The target is a cyclophilin-like fold protein from Streptomyces, and the binder is a 113-residue nanobody.

Target sequence: MKVALRVGDTTTQATLTDNATARAFATTLPVTVEMSDMLERELYGALPEPLPVAEKNRQTDYQAGQLVYWPPGPGLAVYYKHAGPPVPAPGMVVLGTIDGGLDAFTGHDGTAKVTIDRTG

Starting nanobody: QVQLVESGGGLVQPGRSLRLSCAASGYNFNIYLMAWYRQAPGKQRELVASIFMGDITNYADSVKGRFTISRDNGKNTVYLQMNSLKPEDTAVYYCNVNGKKYWGQGTQVTVSS

Structure prediction before any mutation:
Amino acid sequence: MKVALRVGDTTTQATLTDNATARAFATTLPVTVEMSDMLERELYGALPEPLPVAEKNRQTDYQAGQLVYWPPGPGLAVYYKHAGPPVPAPGMVVLGTIDGGLDAFTGHDGTAKVTIDRTG
Amino acid sequence: QVQLVESGGGLVQPGRSLRLSCAASGYNFNIYLMAWYRQAPGKQRELVASIFMGDITNYADSVKGRFTISRDNGKNTVYLQMNSLKPEDTAVYYCNVNGKKYWGQGTQVTVSS
Repeated sequence: MKVALRVGDTTTQATLTDNATARAFATTLPVTVEMSDMLERELYGALPEPLPVAEKNRQTDYQAGQLVYWPPGPGLAVYYKHAGPPVPAPGMVVLGTIDGGLDAFTGHDGTAKVTIDRTG
Repeated sequence: QVQLVESGGGLVQPGRSLRLSCAASGYNFNIYLMAWYRQAPGKQRELVASIFMGDITNYADSVKGRFTISRDNGKNTVYLQMNSLKPEDTAVYYCNVNGKKYWGQGTQVTVSS
């Protein structure tokens, strides 16, 4: 399943992973998340409602370009860089991968609105 | 402009305690992560403790069990309770928000006989 991420004047696309959390996330779209840059590596913002999580799918590893769900927030993150301190256990659930254009998520000094919607 | 104001440092004997405070202002983003770093003379600034969302904490191995980070819930203030202080804890302590490159003047902690 493909989704579009709109940040300012730029739109990128992501491909969602086939897991229960990502499927539930898709049912909430469209969504706008007020994100803030953290650690010079990710944009993070709160979701209005928690998503279902299978604990076996939580992981501390990530790659630049991943869209992830952070259960304790509950929150959504876009990783644009792999840097800084490790993600604490038990970690997060990968929702998908951004197909390109990661520069759109860099350089935000204030809150950035990220709107996510299905492409088709 | 983002401003970070650290306080609570001082000169203390080994084994004593200090409580550091830091207030953030002038920011135009949501603060999810607050942290304390320290820098001793001739060394790089290093992470001491962090707190995410008010409850999820992380500590450098050298301070585990002695230091406690906490945050005013929903507020812009972070604290570091430092117990059982050792000479190697001597440094300028800086707070940080969201892991970004904003720094205040810091507060000096000196642990000496």

Numbering runs sequentially along each chain, without an antibody scheme. The site combines target strand residues S36, D37, M38, Y44 and W70 with loop residues including L39, P72, G110 and T111. Nothing here comes from measurement: every structure and outcome is computed.

## Variant 1: N28V/L33E

In the binder's CDR1, N28 shares a backbone hydrogen bond with target T111, and L33 rests on target L39. The predicted effect is strongly negative. Both new residues only graze the target, and binder F52 leaves target Y44 and W70. A charge beside hydrophobic L39 may be costly, though neither change is isolated.

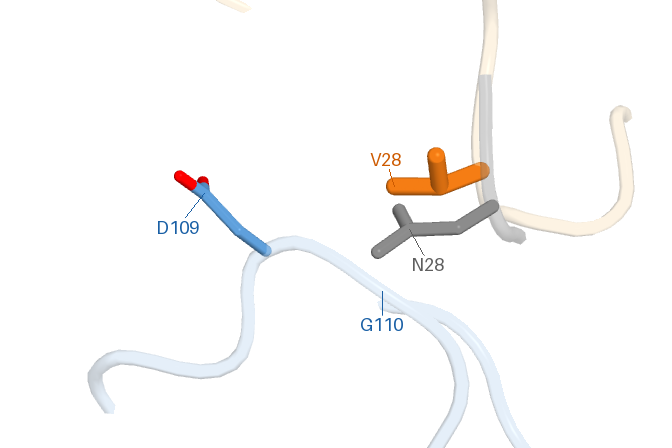
N28V near target D109 and G110, with the old side chain gray, the new one orange and target residues blue. Each close-up shows one of several predicted models, with close polar atoms joined by dashes; the description keeps to bonds found in a majority of the models.

## Variant 2: K100R

Binder K100, in CDR3, forms a salt bridge with target D37. The modelled interaction gets stronger, and this variant replaces the start as the incumbent. R100 lies against D37 and engages target D109 through a salt bridge and a hydrogen bond to its backbone. Binder L33 also gains target M38, so the benefit may come partly from how the neighboring interface settles.

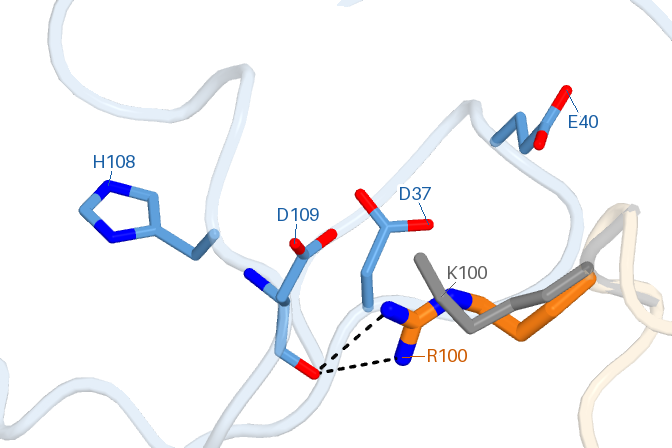
K100R among target D37, E40, H108 and D109.

## Variant 3: R100Y

Tyrosine replaces the arginine that spans target D37 and D109. This is expected to hurt, so R100 stays. The ring touches target D37, E40, D109 and G110 and hydrogen-bonds to the G110 backbone. Those contacts apparently fail to offset losing the salt bridge and the bond between binder N28 and target T111.

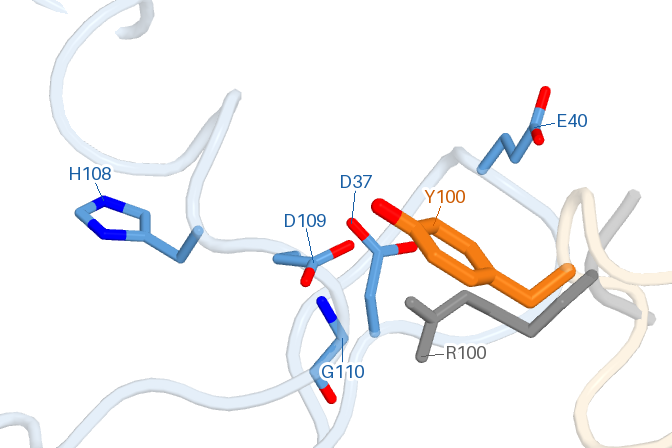
R100Y with target D37, E40, D109 and G110.

## Variant 4: Y32N/F52Y

Binder Y32 (CDR1) and F52 (CDR2) both contact target M38 and Y44, and F52 also meets W70. The predicted effect is positive, and both changes carry forward. N32 keeps its predecessor's partners, while Y52 sits against target W70 and P88. Binder N30 gains a hydrogen bond to target E34, and binder M53 and I56 engage W70. A smaller residue at 32 may let the loops seat better, but the credit cannot be divided.

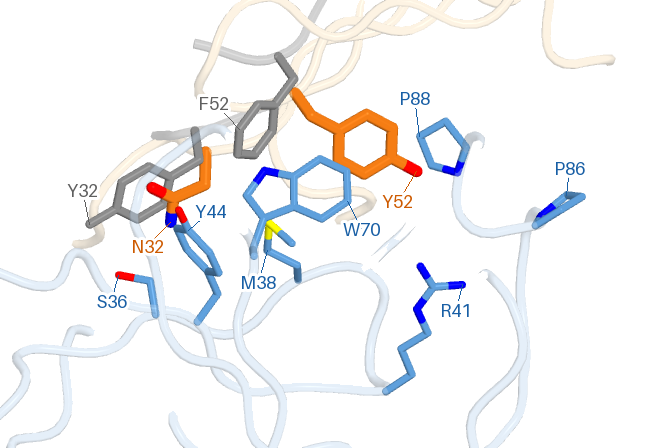
Y32N/F52Y around target M38, Y44, W70 and P88.

## Variant 5: F29G

This change removes the CDR1 ring that covers target G110. The modelled interaction gets weaker. G29 hardly reaches the target, and hydrogen bonds from binder N30 to target E34 and from binder N98 and R100 to the target D37 backbone disappear. The ring probably braces the loop, which glycine would leave more flexible.

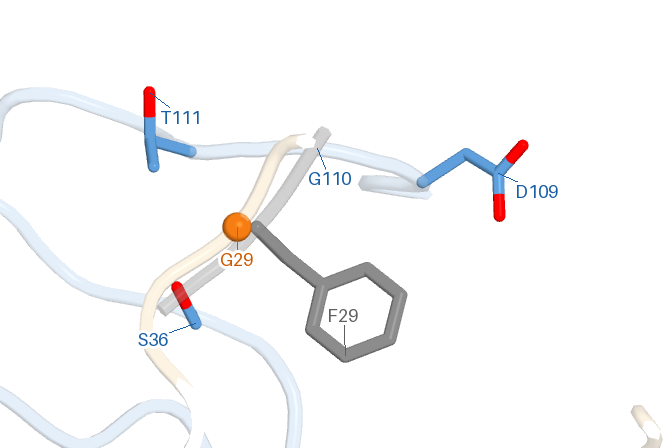
F29G beside target S36, D109, G110 and T111.

## Variant 6: F29P/N32F/M53V

In the incumbent, F29 touches target G110, N32 touches target M38 and Y44, and the M53 backbone hydrogen-bonds to target W70. The combination is predicted to be harmful. F32 spreads onto target S36 and G45, and V53 keeps the W70 bond, but P29 loses G110. The same hydrogen bonds vanish as with F29G, suggesting that the missing ring at 29 contributes.

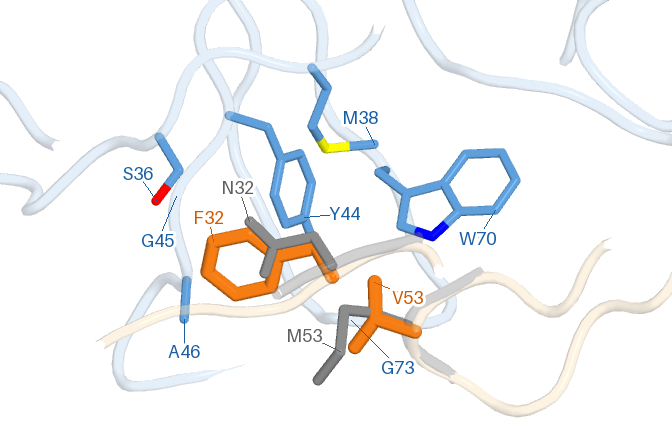
N32F/M53V with target S36, M38, Y44 and W70.

## Variant 7: N28T/M53P/I56V

Binder N28 now only skims target D109 through T111. In CDR2, M53 bonds to target W70, and I56 contacts target W70, P72 and P88. Together the changes are expected to help, and all enter the incumbent. T28 restores the backbone bond to T111, V56 keeps the same partners, and P53 retains its bond while nestling against target Y44 and W70. Proline may stiffen CDR2 in a suitable shape, although its share is unknown.

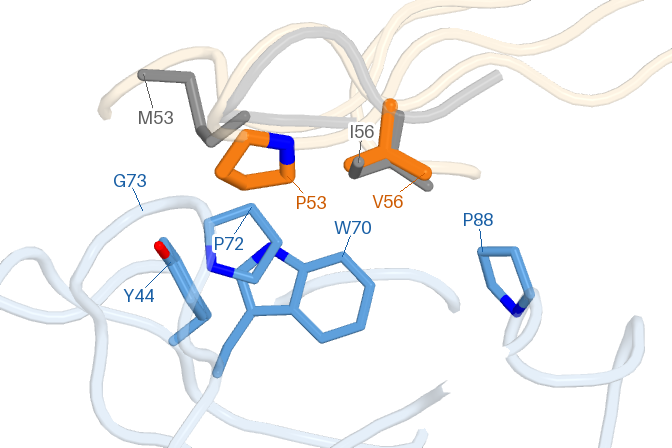
M53P/I56V against target Y44, W70, P72 and P88.

## Variant 8: P53R/G54L

Binder P53 sits on target Y44 and W70, while G54 brushes target P72 and G73. The modelled interaction gets much weaker. R53 loses W70 and scarcely meets Y44, L54 finds no lasting partner, and binder N30 releases target E34. This turn seems too cramped for such large side chains.

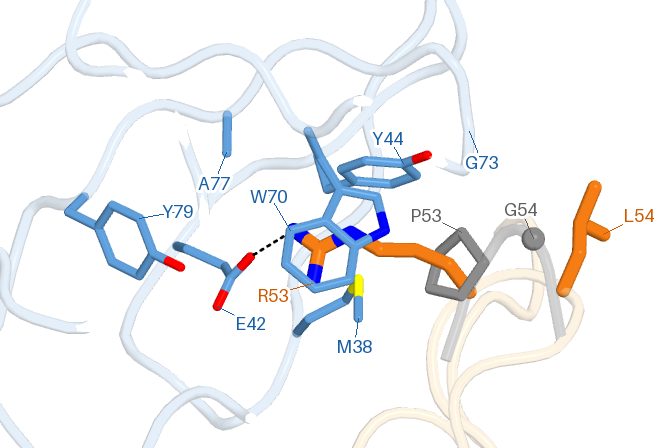
P53R/G54L near target Y44, W70 and G73.

## Variant 9: L33V/Y52W/P53N

Binder L33 contacts target M38 and L39; Y52 contacts target M38, W70 and P88; and P53 contacts target Y44 and W70. The predicted effect is negative. V33 keeps its partners, but W52 trades W70 for L39, and N53 holds the backbone bond to W70 without packing against it. Poorer coverage of that tryptophan is a plausible cause.

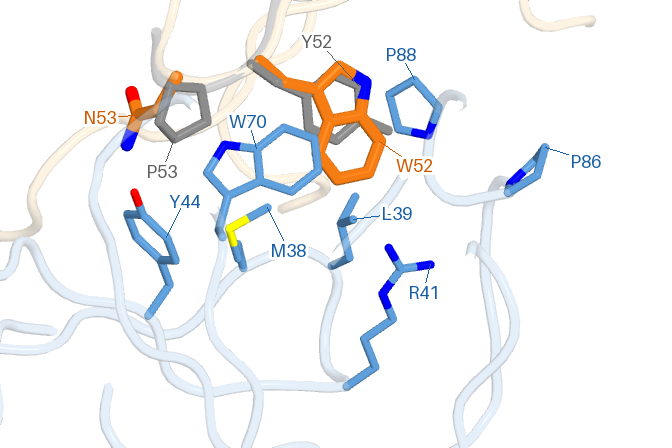
Y52W/P53N with target M38, L39, Y44, W70 and P88.

## Variant 10: G54H

Binder G54, in faint contact with target P72 and G73, changes alone. Histidine is predicted to be very harmful. It hydrogen-bonds to the backbones of both residues, but binder P53 loses its hold on target Y44 and W70. Added bulk at 54 likely pries its neighbor off the aromatic patch.

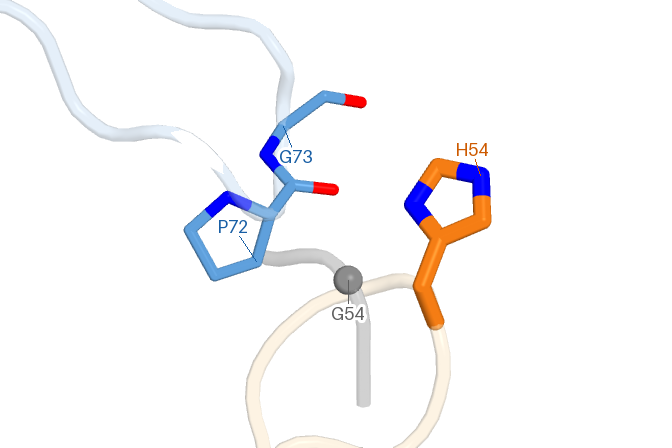
G54H beside target P72 and G73.

## Variant 11: L33Y

An aromatic ring replaces the binder leucine lying on target M38 and L39. The change is predicted to be harmless but no real gain, so L33 stays. Y33 keeps both partners. Binder Y52 gains a hydrogen bond to the target P86 backbone while binder N32 and N98 slip off M38, shifts that may cancel.

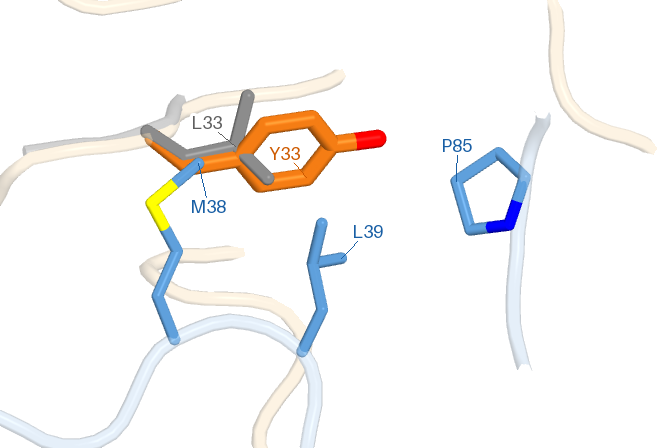
L33Y with target M38, L39 and P85.

## Variant 12: F29L/N32S/P53E

Binder F29 covers target G110, N32 meets target M38 and Y44, and P53 meets target Y44 and W70. These changes are expected to hurt badly. L29 shifts to target T111, S32 loses M38, and E53 hydrogen-bonds to Y44 but stops packing against W70. Binder N30 and N98 lose hydrogen bonds to target E34, S36 and D37. A looser grip on that strand may explain the result, with no single change clearly responsible.

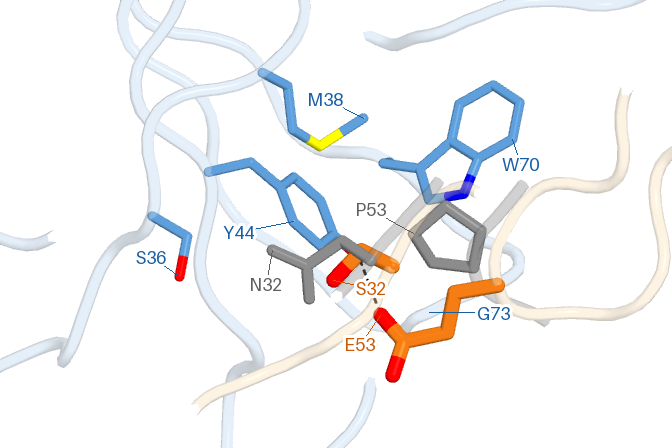
N32S/P53E around target S36, M38, Y44 and W70.

## Variant 13: Y52T/G54R

Binder Y52 lies against target M38, W70 and P88, with G54 just reaching target P72 and G73. The predicted effect is strongly negative. The nanobody docks differently, with T52 on target M38 and L39. R54 forms a salt bridge with target E42 but approaches the like charge of target R41. Losing the ring while crowding the turn probably disfavors the earlier arrangement.

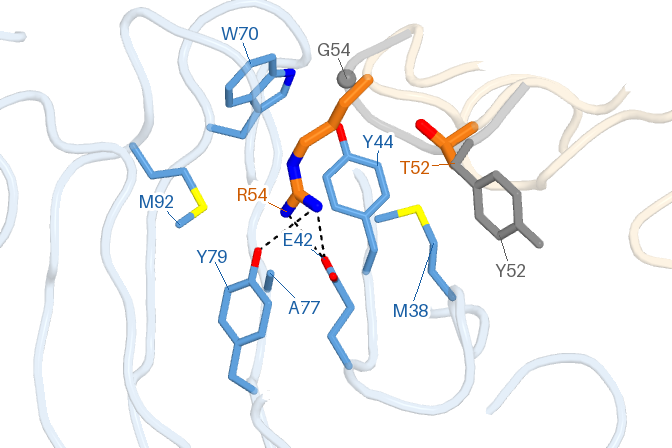
Y52T/G54R near target M38, E42, Y44, W70 and Y79, with the old binder laid onto the new pose.

## Variant 14: P53Y

Only the binder proline on target Y44 and W70 changes. With tyrosine, the modelled interaction gets weaker. Y53 touches target G73 instead, and the backbone bond to W70 is gone. The large ring presumably cannot sit where the compact one does.

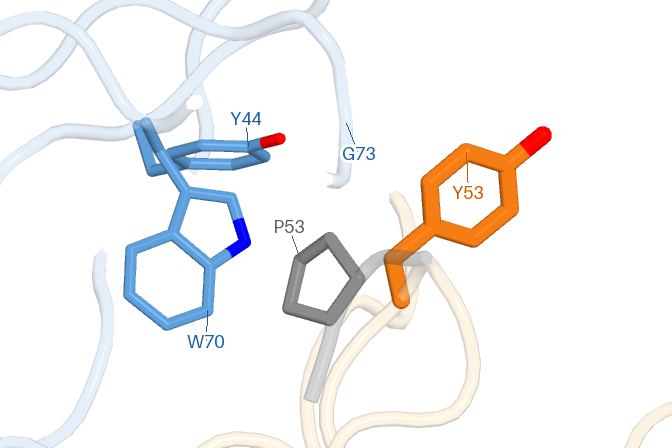
P53Y with target Y44, W70 and G73.

## Variant 15: R100S

In the incumbent, R100 touches target D109 and bonds to its backbone. The predicted effect of serine is roughly neutral, and R100 is kept. S100 makes no consistent contact, so arginine appears dispensable in this background, perhaps because its earlier salt bridge is already absent.

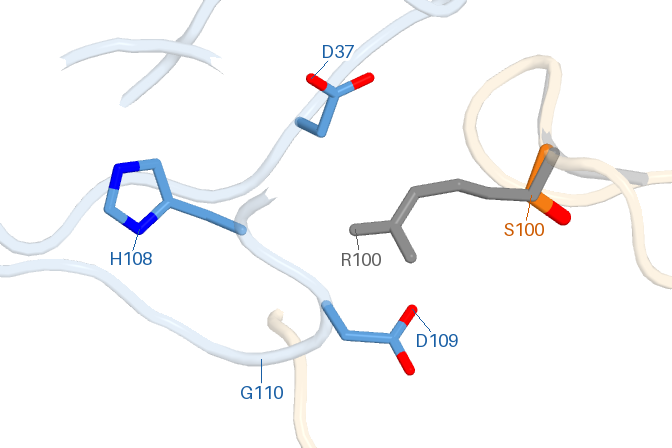
R100S near target D37, H108, D109 and G110.

## Variant 16: T28N/Y52F

Binder T28, backbone-bonded to target T111, and Y52, on target M38, W70 and P88, revert to their starting identities. The pair is predicted to be harmful. N28 loses steady contact, and F52 loses M38. CDR1 appears to slide: I31 takes over the bond to target S36 from N30, and F29 leaves target G110. Either reversion could contribute.

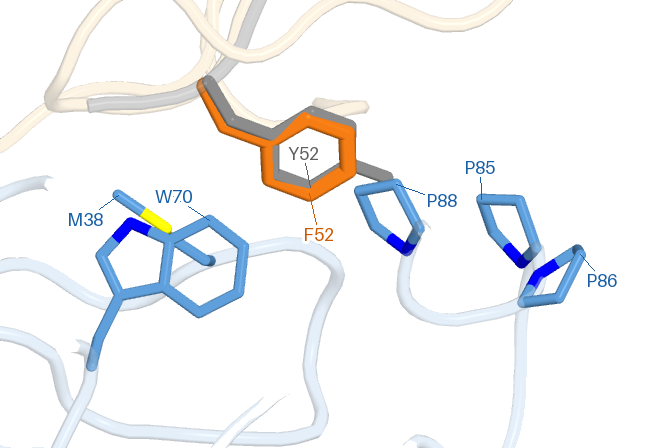
Y52F among target M38, W70, P86 and P88.

## The resulting design

The best design is variant 7, carrying N28T/Y32N/F52Y/M53P/I56V/K100R. Its modelled interaction is much stronger than that of the start, and its interface is predicted with confidence.

Final sequence: QVQLVESGGGLVQPGRSLRLSCAASGYTFNINLMAWYRQAPGKQRELVASIYPGDVTNYADSVKGRFTISRDNGKNTVYLQMNSLKPEDTAVYYCNVNGRKYWGQGTQVTVSS

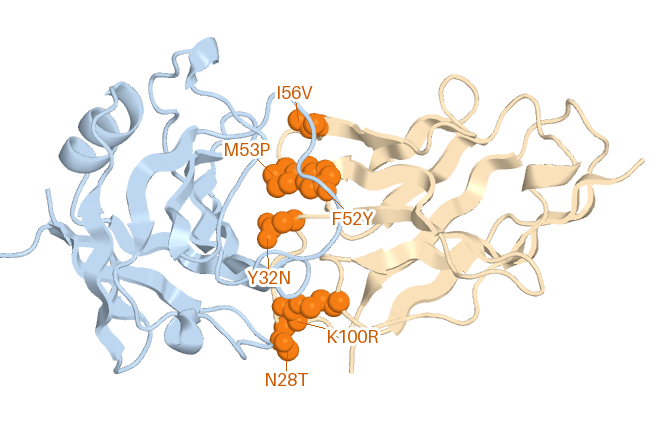
The final complex, with the target pale blue, the binder pale orange and side chains that differ from the start as orange spheres.

## What this target wants

The predictions favor a binder that hydrogen-bonds along target E34 to L39, here through N30 and N98, while covering the hydrophobic surface of target M38, L39, Y44 and W70.

In CDR1, they favor phenylalanine at 29 over target G110, and a hydrophobic side chain at 33, where leucine and tyrosine serve about equally. In CDR2, they favor tyrosine at 52 against target W70 and P88, compact proline at 53, and glycine at 54. Support for binder T28, N32, Y52 and V56 comes only from combined changes. At 100, arginine is preferred to lysine or tyrosine, though serine does about as well in the final background.

The predictions argue against stripping the ring from 29, adding bulk at 53 or 54 and, less certainly, placing a charge at 33. New contacts tend not to pay when they displace CDR2 from target W70 or break the hydrogen bonds along the target strand.